Designing a minibinder against a Flavobacteriales DUF2007 protein

The site is a largely helical surface where exposed nonpolar side chains lie among glutamates, an arginine and small polar residues. A binder has to cover the greasy part without burying the neighbouring charges unpaired. The target is a DUF2007 domain-containing protein from Flavobacteriales.

Target sequence: MSQFVTLHKFYNPVEAEMFKGRLISENIHAIILDQNTNYTIGTTFVDGLRLQIKEEDYKKAKEILENYLDNEE

Starting binder, 80 residues: LDEMERRVKERIMGDADYSPESKRMLLRMFRLFVDFLRKALKRGMSESDMEEYEYYAGILISYARRVRREDAAERRRRAQ

A model of the two together, with the target as the first chain:
Amino acid sequence: MSQFVTLHKFYNPVEAEMFKGRLISENIHAIILDQNTNYTIGTTFVDGLRLQIKEEDYKKAKEILENYLDNEE
Amino acid sequence: LDEMERRVKERIMGDADYSPESKRMLLRMFRLFVDFLRKALKRGMSESDMEEYEYYAGILISYARRVRREDAAERRRRAQ
Repeated sequence: MSQFVTLHKFYNPVEAEMFKGRLISENIHAIILDQNTNYTIGTTFVDGLRLQIKEEDYKKAKEILENYLDNEE
Repeated sequence: LDEMERRVKERIMGDADYSPESKRMLLRMFRLFVDFLRKALKRGMSESDMEEYEYYAGILISYARRVRREDAAERRRRAQ
């Protein structure tokens, strides 16, 4: 049984979607959860967007995430 | 692909309308797009890969246009 775990929290929805696409290109199933689903209350931006992947893909997804974050210049 | 990557990065960095934060974010997201494209080209692009390419390119272009407009407007307000 595969369970989803949170890999990373994003505060930019476009960045979250782009990273999700990068994981999908590696055949990693990813979903994005908004902690205040469908509500646009002021607290939504503080809580962020959780990118979730299957537990079995965590190691590979984490490597991709770290490479992405380390290339910020 | 490498030449396109260089040209786009230079265009983003040289555009005075983007804030430094917007430039940083755009470059990060553009890297994700390039990495996706590089991977897809190596394995041979399928029809679904081409659909994903168009979708993500569209998202990135729309975001870039929006933040460029917003950053320029903010700069103008601050200059008053």

Every structure and binding outcome here is computed, and none has been measured. The binder meets the target with its second and third helices. Each candidate is made from the running best, initially the starting design, and compared with it.

1. Carrying M25P/F36N, the binder is predicted to attach less firmly. Its Met25 rested on target Glu15 and its Phe36 on target Ser25, and now no reliable pose emerges. Proline may disrupt the second helix, and asparagine gives up a broad aromatic face, but either could be responsible.

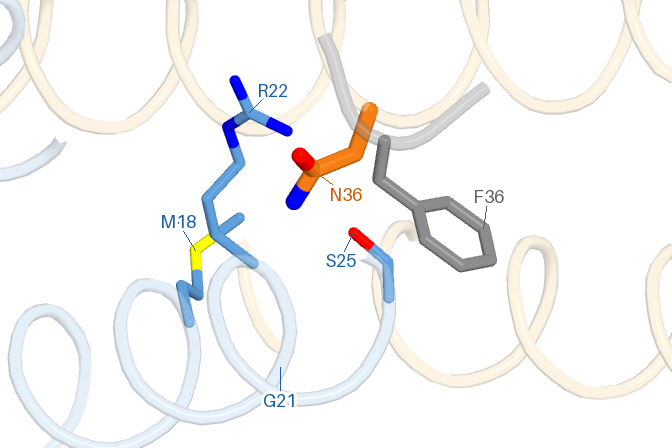
F36N near target Met18, Gly21, Arg22 and Ser25, with the old side chain gray, the new one orange and target residues blue. Only one of the repeated predictions is pictured each time, with dashes for its possible hydrogen bonds; only those that persist from model to model count as bonds in the text.

2. L32G/D35E weakens the modelled interaction. Binder Leu32 sat among target Met18, Phe19, Arg22 and Tyr68, with binder Asp35 against that same arginine. The candidate cannot be placed with confidence. Glutamate keeps the charge, so I suspect the glycine, which would leave a cavity and loosen the helix.

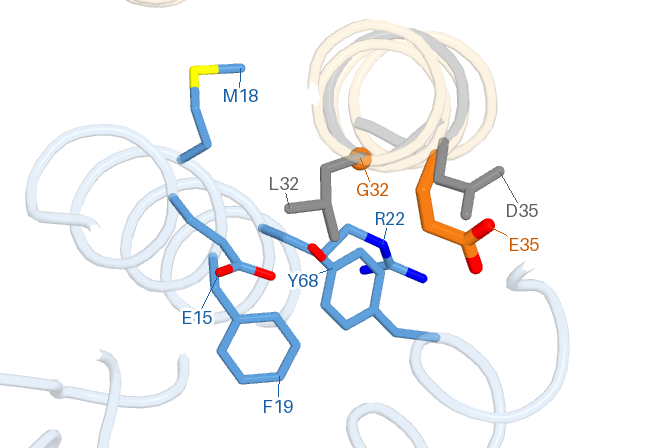
L32G/D35E laid onto the earlier pose, beside target Met18, Phe19, Arg22 and Tyr68.

3. Under R28Y/E52Q, predicted affinity moves downward. Binder Arg28 made a salt bridge with target Glu15 and lay against Tyr68 and Glu72, whereas binder Glu52 only grazed target Ile24. The new pose is uncertain, plausibly because tyrosine brings no positive charge to this acidic patch.

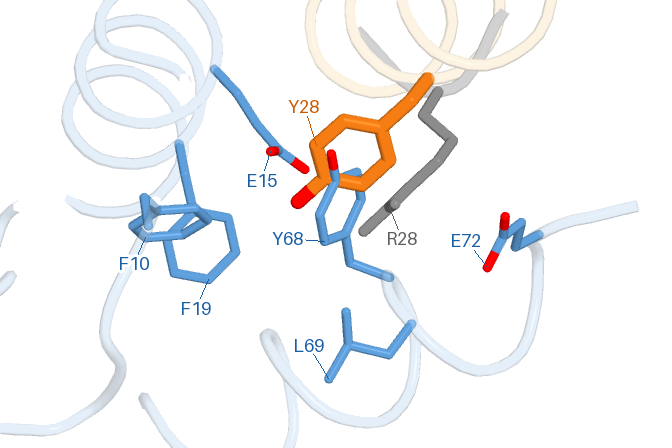
R28Y laid onto the earlier pose, near target Glu15, Tyr68 and Glu72.

4. With L32N, the binder is expected to hold less firmly, and no dependable arrangement is found. Asparagine is near leucine in size, but puts an amide against target Met18, Phe19 and Tyr68. This single mutation suggests that the position needs a nonpolar side chain, which would also fit the glycine result.

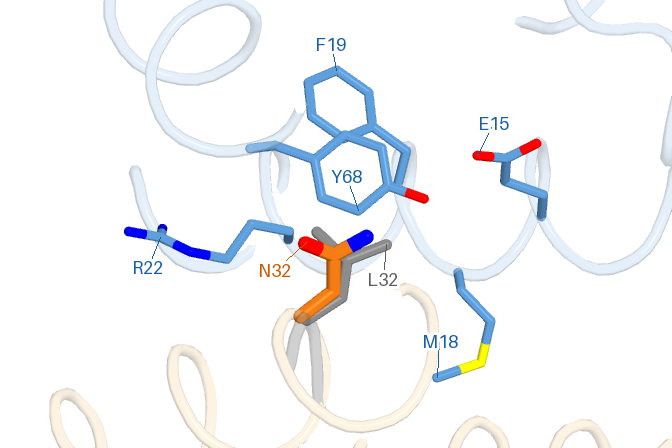
L32N laid onto the earlier pose, among target Met18, Phe19, Arg22 and Tyr68.

5. The effect of M29F/I59Y is a weaker predicted interaction. Binder Met29 fitted against target Val14, Glu15 and Met18, while binder Ile59 brushed Val14, Glu17 and Met18. Two rigid rings may overcrowd this shared patch, though without a settled pose I cannot point to a clash.

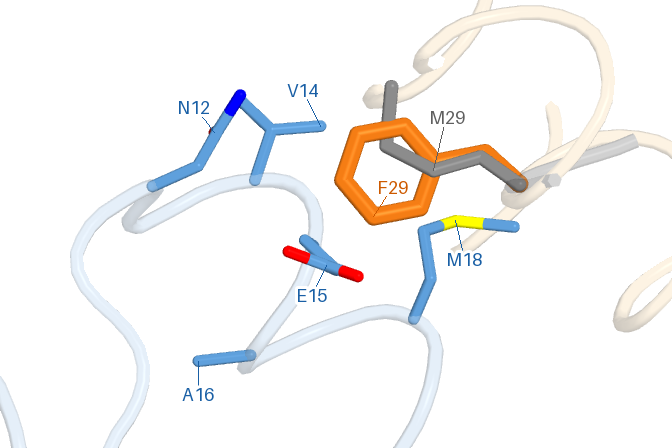
M29F laid onto the earlier pose, near target Val14, Glu15 and Met18.

6. Under R28W/Y56K, computed affinity falls and the docking becomes uncertain. Tryptophan, like tyrosine, cannot reproduce the binder's salt bridge to target Glu15. Lysine meanwhile brings a charge to where binder Tyr56 covered target Glu17, Met18 and Gly21. The two effects cannot be separated.

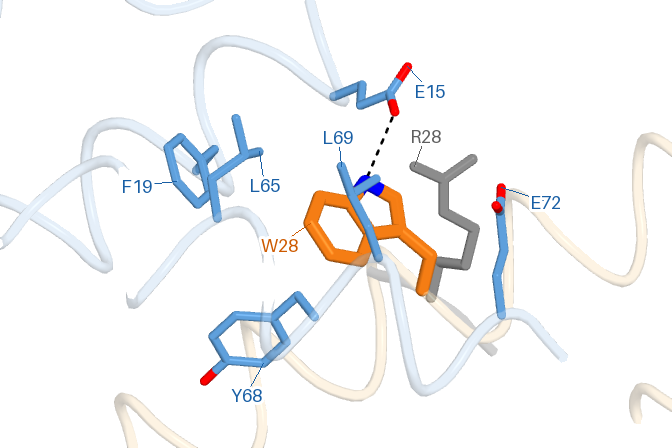
R28W near target Glu15, Phe19, Tyr68 and Glu72.

7. Carrying Y55R, the binder should attach less firmly, according to the prediction. Tyr55, on its third helix, both packed against and hydrogen-bonded to target Glu17. Arginine looks a natural partner for glutamate, yet no convincing pose results. Perhaps the rigid ring provides a fit that a flexible chain cannot.

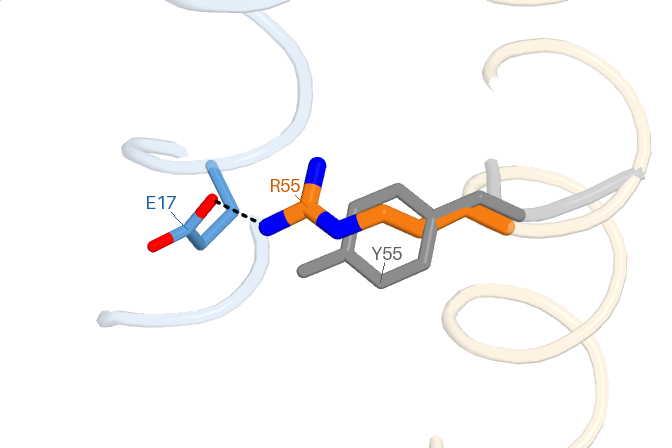
Y55R beside target Glu17.

8. F33L/Y55L weakens the predicted interaction and leaves the binder's position unresolved. Binder Phe33 had only skimmed target Met18. Leucine at 55 loses both the ring and the hydroxyl that met target Glu17, which fits the previous result, although shrinking Phe33 may contribute.

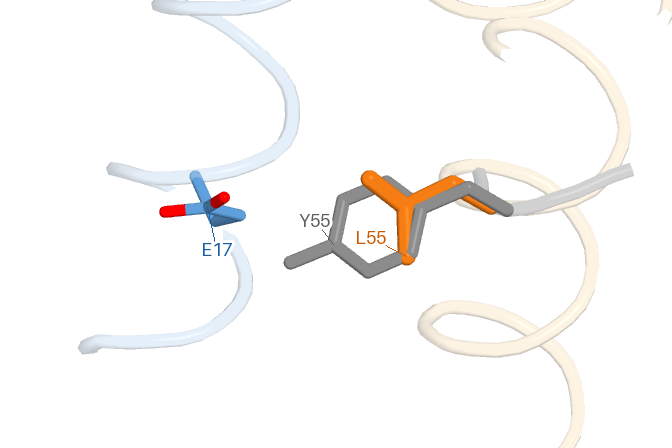
Y55L laid onto the earlier pose, beside target Glu17.

9. With F36H/Y55R, modelled affinity drops, again without a trustworthy pose. Histidine offers target Ser25 a smaller, more polar ring than binder Phe36 did. Since Y55R is unfavorable alone, we learn little about the histidine. The starting design remains the running best.

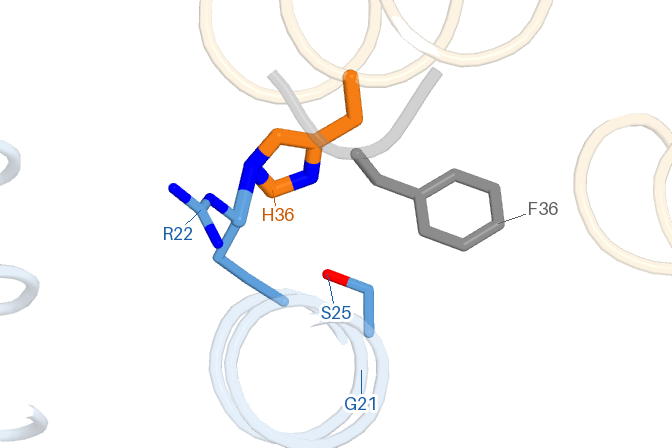
F36H near target Gly21, Arg22 and Ser25.

10. Carrying Y56L, the binder is predicted to attach far more firmly. Its tyrosine spanned target Glu17, Met18 and Gly21, whereas leucine packs on Met18 alone. Elsewhere, binder Phe33 now settles on target Met18, Ile59 on Glu17, and Arg43 on Ser25. I infer that the bulky ring held the surfaces apart, and that a compact nonpolar group lets them close. This becomes the running best.

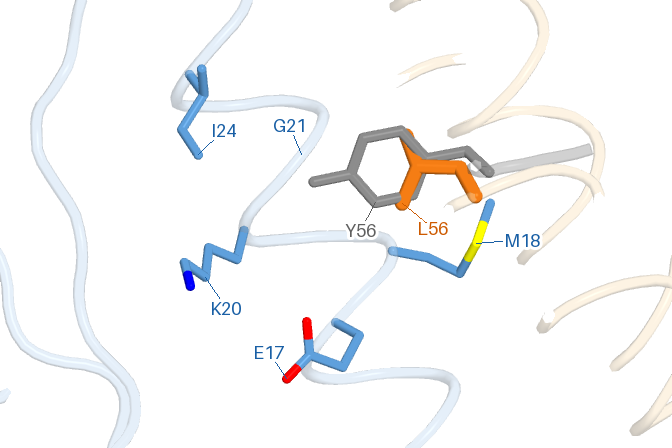
Y56L near target Glu17, Met18, Gly21 and Ile24.

11. M29L/E52R strengthens the computed interaction, and both mutations are kept. Binder Leu29 retains methionine's contacts with target Val14, Glu15 and Met18. Binder Arg52 packs on target Ile24, which glutamate had hardly reached, although binder Leu60 loses its contact with Met18. The less flexible leucine, the longer arginine or the added positive charge could each be helping.

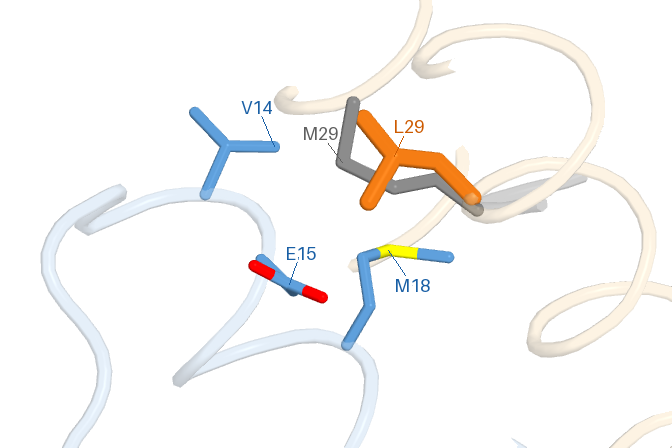
M29L against target Val14, Glu15 and Met18.

12. Under M13R/F30L, predicted affinity rises, giving a new running best. On the binder's first helix, Met13 had no stable target contact, but Arg13 forms a salt bridge with the target's terminal Glu73. Binder Leu27 also reaches Glu73, while binder Arg28 loses its packing and salt bridge with Glu72. Position 30 stays clear of the target with either side chain. The new ion pair is an attractive explanation, but it is not tested alone.

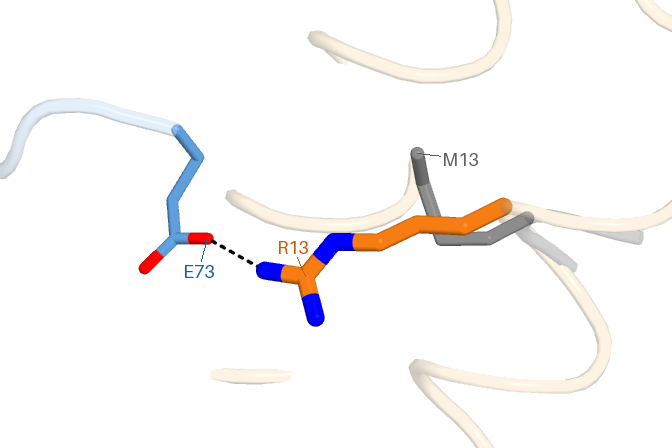
M13R beside target Glu73.

13. With K39G/E70R, the binder is expected to hold about as firmly, so neither mutation is kept. Glycine removes binder Lys39's packing and salt bridge with target Glu26, and binder position 70 makes no lasting contact before or after. Binder Arg28 gains a hydrogen bond to the backbone of target Asn71. The lost bridge may be worth little, or its loss may be offset.

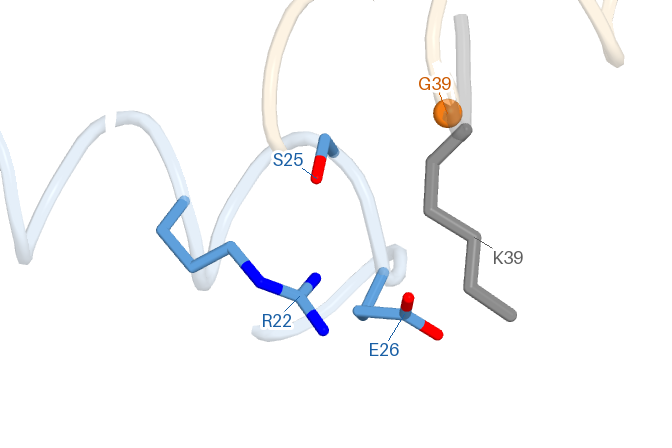
K39G near target Arg22, Ser25 and Glu26.

14. A16P leaves the modelled interaction essentially alone and is not carried forward. Neither alanine nor proline engages the target from this binder loop, which presumably accommodates proline more easily than a helix would.

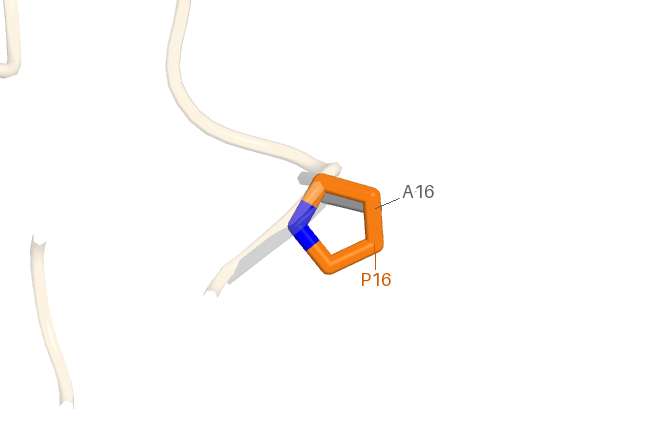
A16P, with no target residue close enough to be drawn.

15. Under A40T/S48E, computed affinity moves upward, and the candidate becomes the running best. Binder Thr40 packs on target Ser25, which alanine did not steadily reach. Binder Arg43 adds a hydrogen bond to target Asn27, while binder Leu27 lets go of Glu73. Position 48 remains away from the target. Threonine may fill a small gap, though an indirect contribution from the glutamate is possible.

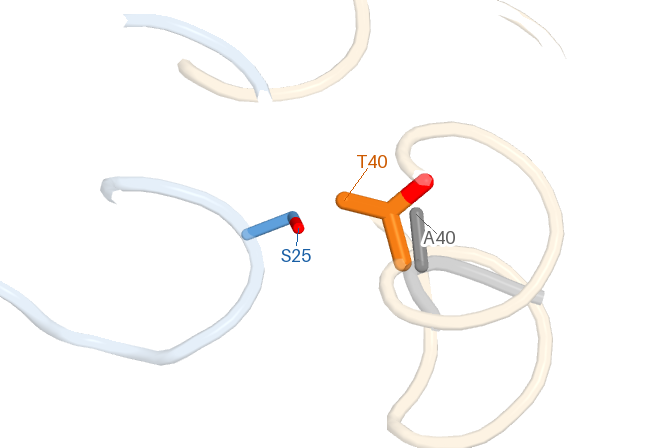
A40T beside target Ser25.

16. Carrying F33Q/R43V, the binder is predicted to attach far less firmly, and the running best stands. Binder Gln33 still touches target Met18, but with a polar side chain. Val43 loses arginine's packing on target Ser25 and its hydrogen bonds to the Ser25 backbone and Asn27. Binder Leu29 also leaves target Val14, Thr40 leaves Ser25, and Asp35 loses its salt bridge to Arg22, although Leu60 regains Met18. The interface seems to shift broadly, and either mutation could be the cause.

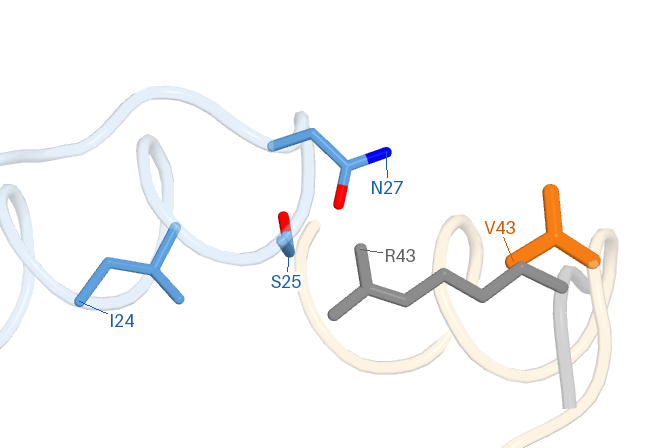
R43V near target Ile24, Ser25 and Asn27.

The best design overall is candidate 15, which carries M13R/M29L/F30L/A40T/S48E/E52R/Y56L. It has a confidently modelled interface and is predicted to bind far better than the starting design.

Final sequence: LDEMERRVKERIRGDADYSPESKRMLLRLLRLFVDFLRKTLKRGMSEEDMERYEYLAGILISYARRVRREDAAERRRRAQ

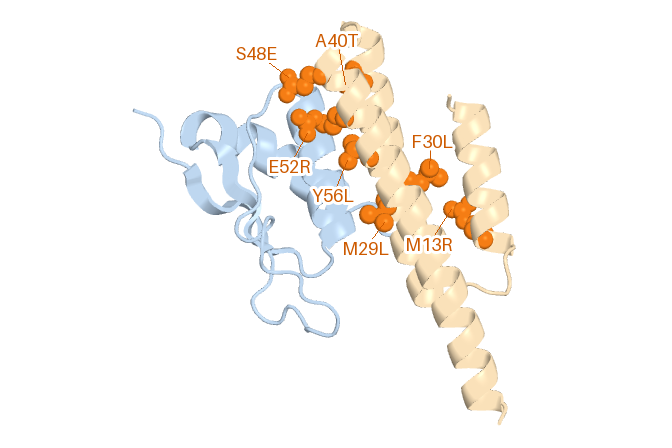
The final complex, with the target pale blue, the binder pale orange and side chains that differ from the start as orange spheres.

The predictions favor a close nonpolar fit around target Met18, supplied by binder Leu29, Leu32, Phe33, Leu56 and Ile59. Single mutations give the clearest evidence: leucine is preferred to asparagine at binder position 32, leucine to tyrosine at 56, and tyrosine to arginine at 55. In the final model, Tyr55 packs on target Glu17 without its original hydrogen bond, so the ring may be what counts.

Around that centre, the favored design pairs binder Arg28 with target Glu15 and Tyr68, Asp35 with Arg22, and Tyr63 with Asn12. Binder Phe36 and Thr40 cover target Ser25, Arg43 hydrogen-bonds to its backbone and to Asn27, and Arg52 lies against Ile24. The bridge from binder Lys39 to target Glu26 appears negotiable, and that from Arg13 to Glu73 is not among the final model's contacts.

Above all, the predictions argue against a polar residue at binder position 32 or a return to tyrosine at 56. On the weaker evidence of paired mutations, they also discourage aromatics at 28, larger rings at 29 and 59, proline within the second helix, and giving up Phe33, Phe36 or Arg43.